The target is a bacterial diamine N-acetyltransferase.

Target sequence: MNVIFESENIVYVRPSFDLVLDYLEMVNDIDNVARFIGERSEPLTEQQEIDYIKDKMDNNATMFSMLEKGTNKFIGNIEFFNRVFEEAEWGIVITTSMQNKGYGTEALKRSVEYGFNELGLNRIYLGVYVNNPRAIHVYENCGFKEYERDDVDVFMEITKGE

Starting nanobody, numbered sequentially along the chain: QVQLQESGGGLVQPGGSLRLSCAASGFTFSFSSMSWVRQAPGEGREWVSGIYGDGGLTDYADSVKGRFTIARDNVKNTLYLLMDSLKSDDTAVYYCAKVHPGRSPHFLYFMSSWGQGTQVTVSS

The two are predicted to dock like this:
Amino acid sequence: MNVIFESENIVYVRPSFDLVLDYLEMVNDIDNVARFIGERSEPLTEQQEIDYIKDKMDNNATMFSMLEKGTNKFIGNIEFFNRVFEEAEWGIVITTSMQNKGYGTEALKRSVEYGFNELGLNRIYLGVYVNNPRAIHVYENCGFKEYERDDVDVFMEITKGE
Amino acid sequence: QVQLQESGGGLVQPGGSLRLSCAASGFTFSFSSMSWVRQAPGEGREWVSGIYGDGGLTDYADSVKGRFTIARDNVKNTLYLLMDSLKSDDTAVYYCAKVHPGRSPHFLYFMSSWGQGTQVTVSS
């Protein structure tokens, strides 16, 4: 797989059909992953995941799979989306076995640098559930500021040069 | 508490039109991405259309492009699906869904809350 960019412990590659089983294992972990990214009553099938990845590849989505340096173990995915003018939304999902190892913070910091310097963005924003205070704390520590919230969601942003 | 209530379904002849509505409450509607998803009898759920928050981009499944229009009214907190040129293959229960914050409305993958659905039946 071709490395597009990297950070201290992570290489970032284009989505690949070679990783479909890793993607599927990640998103079908209801307790540790799925309930933080959506609500589903049934696991996704392999074909549903293949179709999802094919669509991301066909549309040249700004989506990257993260692999651990040295082991090539799958960590998770990041994506920039909803790109309008020089702004974009950002998201991350980390597979259960790779959580709580500092990879989320590393990927966030590198994504901000990549977004500002390689994608030409001036603003990166995101949403997170109010019941995920650990993620909110990570975002705040990386320079994101809350700009809106309700009983369900917190919306945060970082602006280049501020 | 997030609440989504669909309406506007019914029986229509092929070539006909319907407008679906989804009344939303319990969250800041204007900041949230939203989707329409349908489920035909005996099949899995199929994404139909999505709209990003605050007047963002729209997108459509290939099967409905040119026939369906997604729209939102951020003053009334209402999501719409305008369906024209209906076909028998469009027969399904149609669901309104709120997308997880920080996720694309494009796929079922990231729907955080669902309505109860409204039935659309296209029959001659």
């Amino acid at each position: 797989m071709n490395v597009i960019f990297e950070s201290e412990n992570i290489v970032y590659v284009r989505p690949s059909f070679d990783l479909v089983l890793d993607y599927l294992e990640m998103v079908n972990d209801i307790d540790n992953v799925a309930r933080f990214i959506g609500e589903r009553s049934e696991p996704l099938t392999e074909q549903q995941e293949i179709d999802y990845i094919k669509d991301k590849m066909d549309n040249n989505a700004t989506m990257f799979s993260m692999l651990e340096k040295g082991t090539n173990k799958f960590i998770g995915n990041i994506e920039f989306f909803n790109r309008v003018f020089e702004e974009a939304e950002w998201g991350i999902v980390i597979t259960t076995s790779m959580q709580n190892k500092g990879y989320g913070t590393e990927a966030l910091k590198r994504s901000v640098e990549y977004g500002f310097n390689e994608l030409g963005l001036n603003r990166i924003y995101l949403g997170v559930y109010v019941n995920n205070p650990r993620a909110i704390h990570v975002y705040e520590n990386c320079g994101f500021k809350e700009y809106e919230r309700d009983d369900v969601d917190v919306f945060m942003e970082i602006t280049k040069g501020e | 508490q997030v609440q989504l209530q669909e309406s506007g379904g019914g029986l229509v002849q092929p070539g006909g039109s319907l407008r679906l509505s989804c009344a939303a409450s319990g969250f800041t509607f204007s900041f949230s991405s939203m989707s329409w998803v349908r489920q035909a009898p005996g099949e899995g759920r199929e994404w139909v259309s999505g709209i990003y928050g605050d007047g963002g981009l729209t997108d459509y499944a290939d099967s409905v492009k040119g026939r369906f229009t997604i729209a939102r009214d951020n003053v009334k907190n209402t999501l719409y699906l305008l369906m024209d040129s209906l076909k028998s293959d469009d027969t399904a229960v149609y669901y309104c869904a709120k997308v997880h914050p920080g996720r694309s409305p494009h796929f079922l993958y990231f729907m955080s809350s669902w309505g109860q659905g409204t039935q659309v039946t296209v029959s001659s």

All structures and changes in binding described here come from computation, not from experiment.

## Variant 1: position 101

Proline 101, in the binder's CDR3 loop, is changed to leucine. The proline rests against target Gly127, Val128, Tyr129 and Asp153. The modelled interaction gets much weaker, and the starting design remains the template. No reliable pose emerges, but the site may need proline's compact, rigid ring.

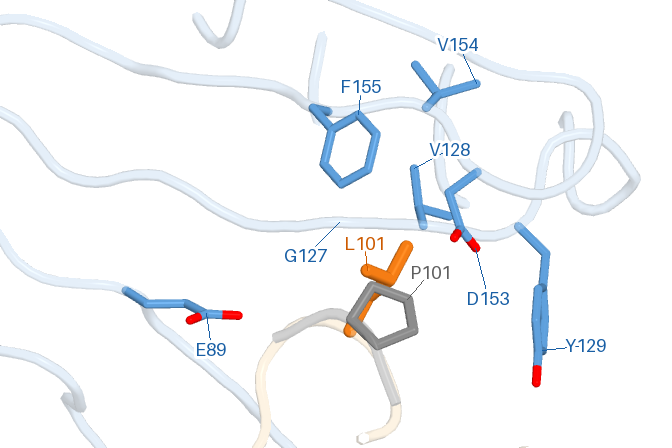
Proline 101 (gray) to leucine (orange), with target residues in blue, including Gly127, Val128, Tyr129 and Asp153. Throughout, dashed lines are the polar contacts of just the one model drawn; the description keeps to bonds found in a majority of the models.

## Variant 2: position 27

Phenylalanine 27 in CDR1, which only grazes target Asp150, becomes threonine. Predicted binding is essentially unchanged, so the template stays. Thr27 hydrogen-bonds to Asp150, but binder Thr28 loses a hydrogen bond to the same residue, and the two effects may cancel.

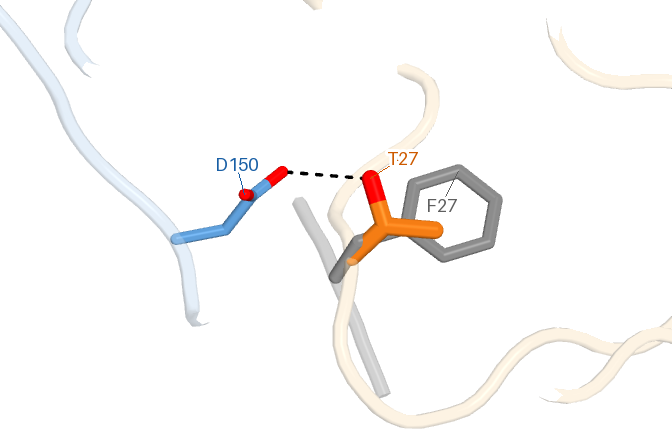
Phenylalanine 27 to threonine, beside target Asp150.

## Variant 3: position 101

Proline 101, seated against target residues 127 to 129 and Asp153, is now changed to tyrosine. This weakens the modelled interaction and is not kept. Again the binder cannot be placed with confidence, which suggests that an aromatic ring is also a poor substitute for proline.

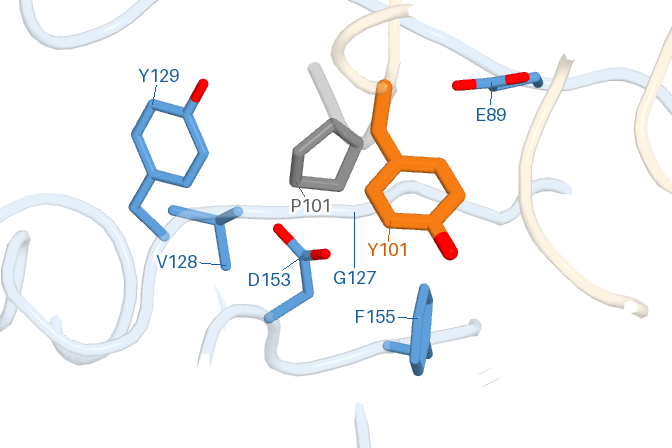
Proline 101 to tyrosine, near target Gly127, Tyr129 and Asp153.

## Variant 4: position 112

Serine 112 in CDR3, which touches target Tyr129, becomes histidine. The computed interaction holds steady, and serine is retained. His112 also reaches target Val152, but binder Val2 loses its contact there, so the larger side chain probably just trades one contact for another.

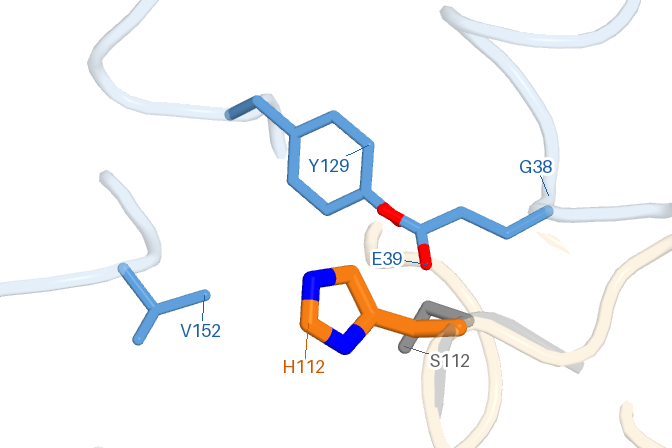
Serine 112 to histidine, near target Tyr129 and Val152.

## Variant 5: position 54

Aspartate 54 in CDR2, which has no stable target contact, is changed to asparagine. The modelled interaction gets stronger, and this variant becomes the template. Asn54 lies against target Tyr125 and makes a backbone hydrogen bond to target Asn82, which binder Gly53 and Leu57 also engage. Aspartate makes similar contacts in variant 4 without benefit, so removing the charge may be what helps.

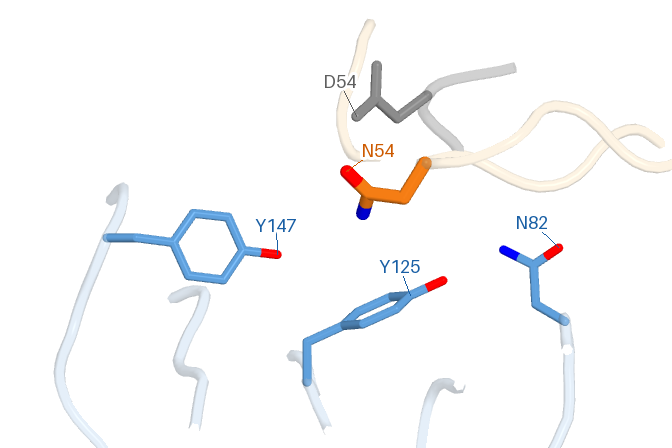
Aspartate 54 to asparagine, with the old binder overlaid on the new pose, near target Asn82, Tyr125 and Tyr147.

## Variant 6: position 111

Methionine 111 in CDR3, whose backbone hydrogen-bonds to that of target Glu39, becomes phenylalanine. There is no appreciable change in predicted binding, and the template stands. The bond persists, as expected for a contact that does not involve the side chain.

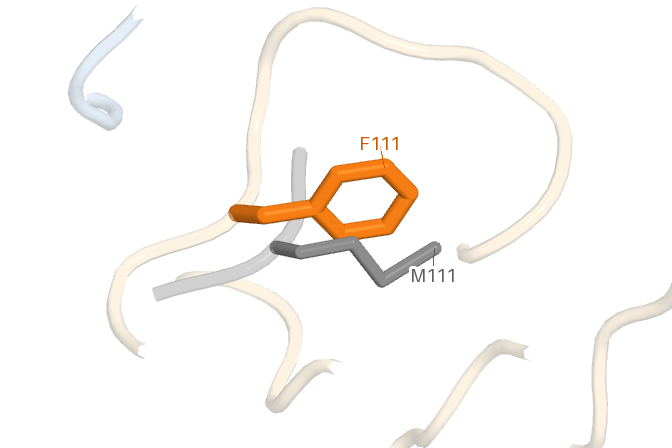
Methionine 111 to phenylalanine, with no target residue near enough to show.

## Variant 7: position 98

Lysine 98 in CDR3, the salt-bridge partner of target Asp153, is changed to phenylalanine. The result is a weaker modelled interaction, so lysine stays. Phe98 finds no lasting partner, and binder His100 loses its hydrogen bond to the backbone of target Phe36. The charge pair likely both attracts the target and helps position the loop.

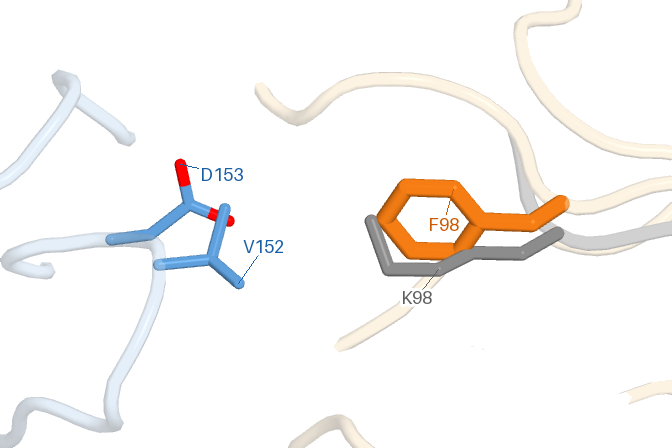
Lysine 98 to phenylalanine, near target Val152 and Asp153.

## Variant 8: position 104

Serine 104 in CDR3, in light contact with target Lys56 and Phe81, becomes tryptophan. The computed interaction weakens, and the substitution is dropped. Yet Trp104 presses against target Lys56 and Glu79 and hydrogen-bonds to the latter. These added contacts do not explain the result.

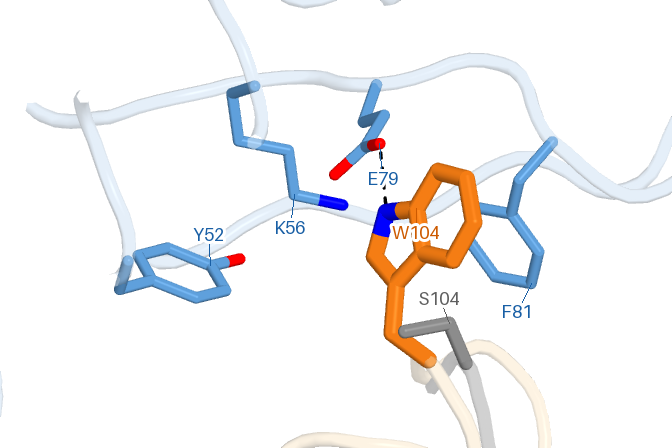
Serine 104 to tryptophan, among target Tyr52, Lys56, Glu79 and Phe81.

## Variant 9: positions 28 and 54

Two substitutions come together: threonine 28 to valine and asparagine 54 to methionine. Thr28 hydrogen-bonds to target Glu148 and Asp150, while Asn54 engages target Asn82 and Tyr125. The modelled interaction gets weaker, and neither is kept. Val28 packs more widely but forfeits the side-chain hydrogen bonds, and Met54 keeps Tyr125 but loses the bond to Asn82. Lost polar contacts are a plausible cause, though the two effects cannot be separated.

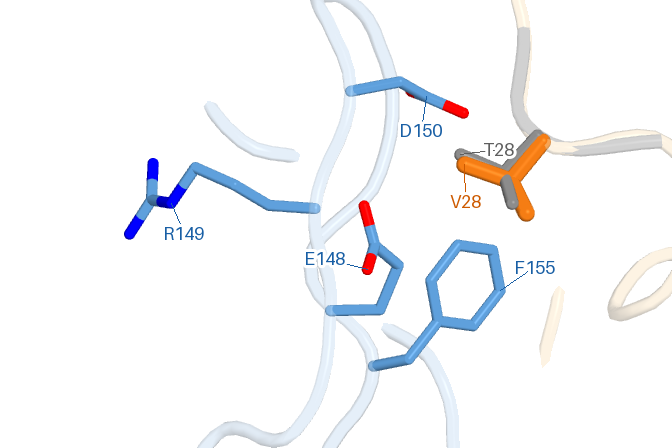
Threonine 28 to valine, near target Glu148, Asp150 and Phe155.

## Variant 10: positions 109 and 110

In CDR3, tyrosine 109 is changed to lysine and phenylalanine 110 to methionine. Tyr109 touches target Leu44 and Gln48, hydrogen-bonding to the latter, and Phe110 lies against target Ile37 and Tyr52. Predicted binding becomes far weaker, leaving the template as it is. No dependable pose is found. Removing two rings from a largely hydrophobic patch is probably costly, but neither substitution can be blamed alone.

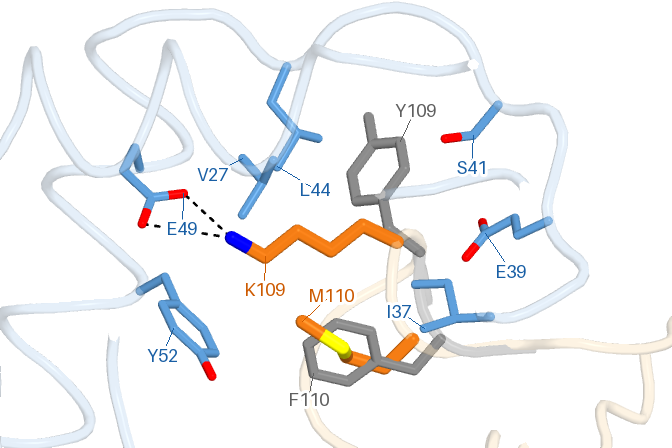
Tyrosine 109 to lysine and phenylalanine 110 to methionine, near target Ile37, Leu44 and Tyr52.

## Variant 11: position 109

Tyrosine 109, against target Leu44 and Gln48, is changed to isoleucine. The modelled interaction is weaker, and tyrosine remains. Ile109 touches target Arg40 and Leu44 but no longer meets Gln48, suggesting that a short, branched side chain cannot cover this surface as a ring does.

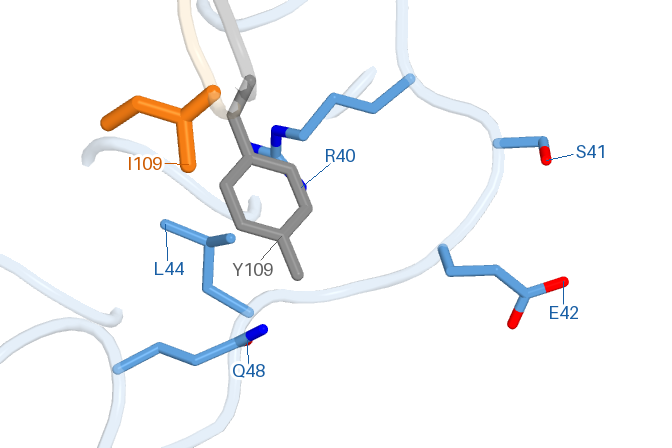
Tyrosine 109 to isoleucine, near target Arg40, Leu44 and Gln48.

## Variant 12: position 31

Phenylalanine 31 in CDR1, which sits on target Tyr147, Glu148 and Phe155, becomes leucine. This strengthens the modelled interaction, and Leu31 joins the template. Leucine touches the same residues, while binder Gly102 loses a backbone hydrogen bond to target Glu89. The contacts leave the gain unexplained, although a smaller hydrophobic group may fit more easily.

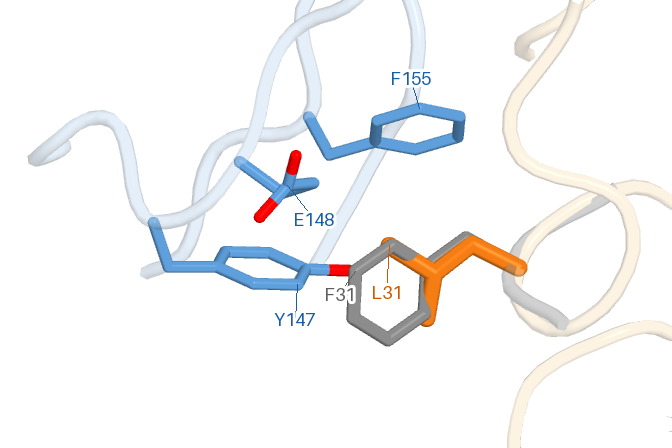
Phenylalanine 31 to leucine, beside target Tyr147, Glu148 and Phe155.

## Variant 13: position 109

Tyrosine 109, still touching target Leu44 and Gln48, is changed to tryptophan. The computed interaction is about as strong as before, so the template keeps tyrosine. Trp109 adds target Tyr52 but lacks the hydrogen bond to Gln48, and binder Phe110 loses target Ile37. Gains and losses appear to balance.

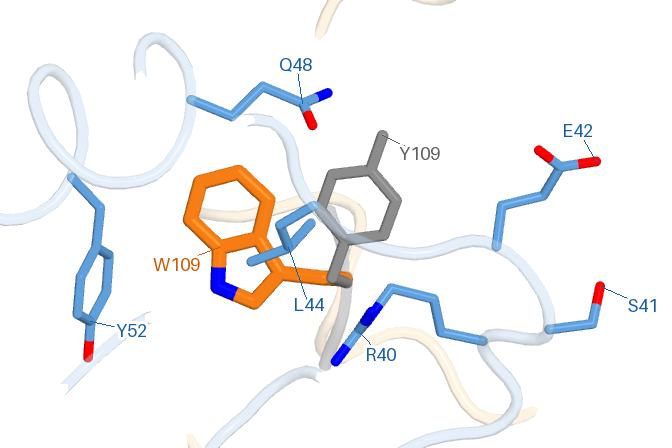
Tyrosine 109 to tryptophan, near target Leu44, Gln48 and Tyr52.

## Variant 14: position 55

Glycine 55 in CDR2, which has no consistent target contact, becomes threonine. A stronger modelled interaction results, and the substitution is carried forward. Thr55 hydrogen-bonds to target Asn82 and nestles against it and Val84, while binder Asn54 exchanges its backbone hydrogen bonds for a side-chain bond to target Tyr125. Threonine's hydroxyl and methyl groups seem suited to this mixed polar and nonpolar surface.

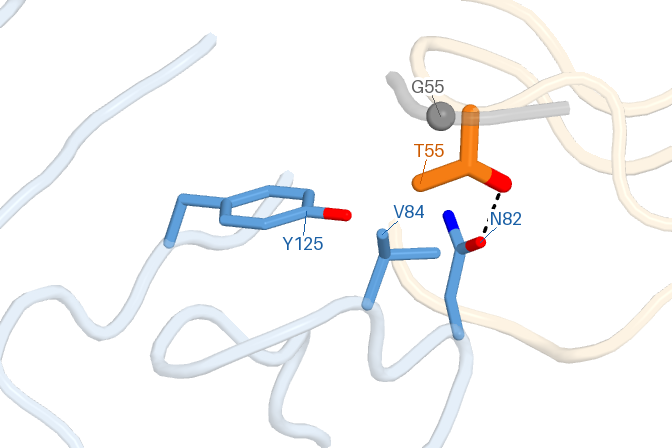
Glycine 55 to threonine, near target Asn82, Val84 and Tyr125.

## Variant 15: positions 100 and 109

Histidine 100 to alanine is combined with tyrosine 109 to tryptophan. His100 hydrogen-bonds to the backbone of target Phe36 and touches Phe36, Ile37, Gly38 and Tyr129. In this template, Tyr109 lies against target Val27, Ile37, Arg40 and Leu44. The modelled interaction gets stronger, and both substitutions are kept.

Ala100 retains only target Ile37 and Tyr129, while Trp109 covers target Arg40, Leu44 and Tyr52. Alanine may relieve crowding. However, tryptophan's neutral result alone comes from an earlier template, so the gain can be assigned only to the pair.

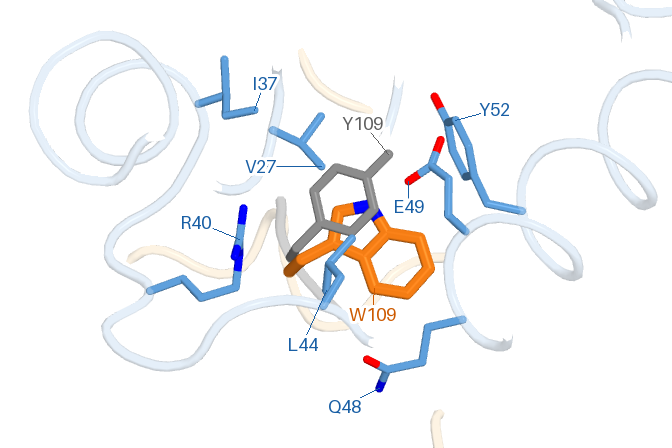
Tyrosine 109 to tryptophan, near target Arg40, Leu44 and Tyr52.

## The final design

The best design carries Leu31, Asn54, Thr55, Ala100 and Trp109. Its modelled interaction is much stronger than that of the start, and its interface is predicted with confidence.

Final sequence: QVQLQESGGGLVQPGGSLRLSCAASGFTFSLSSMSWVRQAPGEGREWVSGIYGNTGLTDYADSVKGRFTIARDNVKNTLYLLMDSLKSDDTAVYYCAKVAPGRSPHFLWFMSSWGQGTQVTVSS

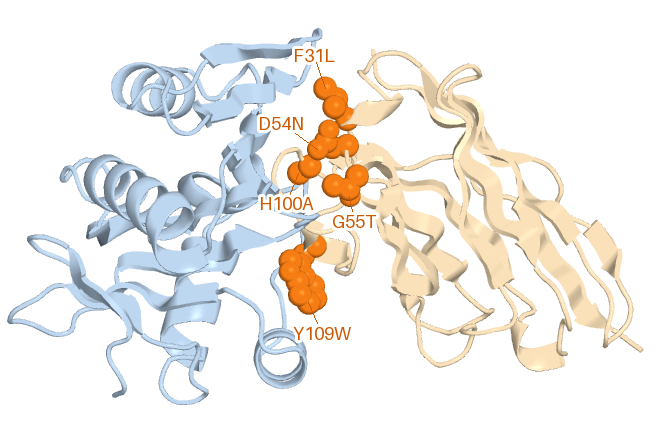
The final complex, with the target pale blue, the binder pale orange and side chains that differ from the start as orange spheres.

## What the target favors

In CDR3, the predictions favor proline at 101 against target residues 127 to 129, and lysine at 98 opposite target Asp153. They favor aromatic rings at 109 and 110 over target Ile37, Leu44 and Tyr52, with a small alanine at 100 when paired with Trp109. Binder position 111 acts through its backbone and accepts either methionine or phenylalanine.

In CDR1, the preferred residues are a hydrogen-bonding threonine at 28, near target Asp150, and a medium-sized hydrophobic leucine at 31. In CDR2, neutral polar side chains at 54 and 55 suit target Asn82, Val84 and Tyr125.

The predictions argue against leucine or tyrosine at 101, phenylalanine at 98, tryptophan at 104, isoleucine at 109, removing the rings at 109 and 110 together, and making both 28 and 54 nonpolar. Extra contacts alone do not ensure a stronger modelled interaction.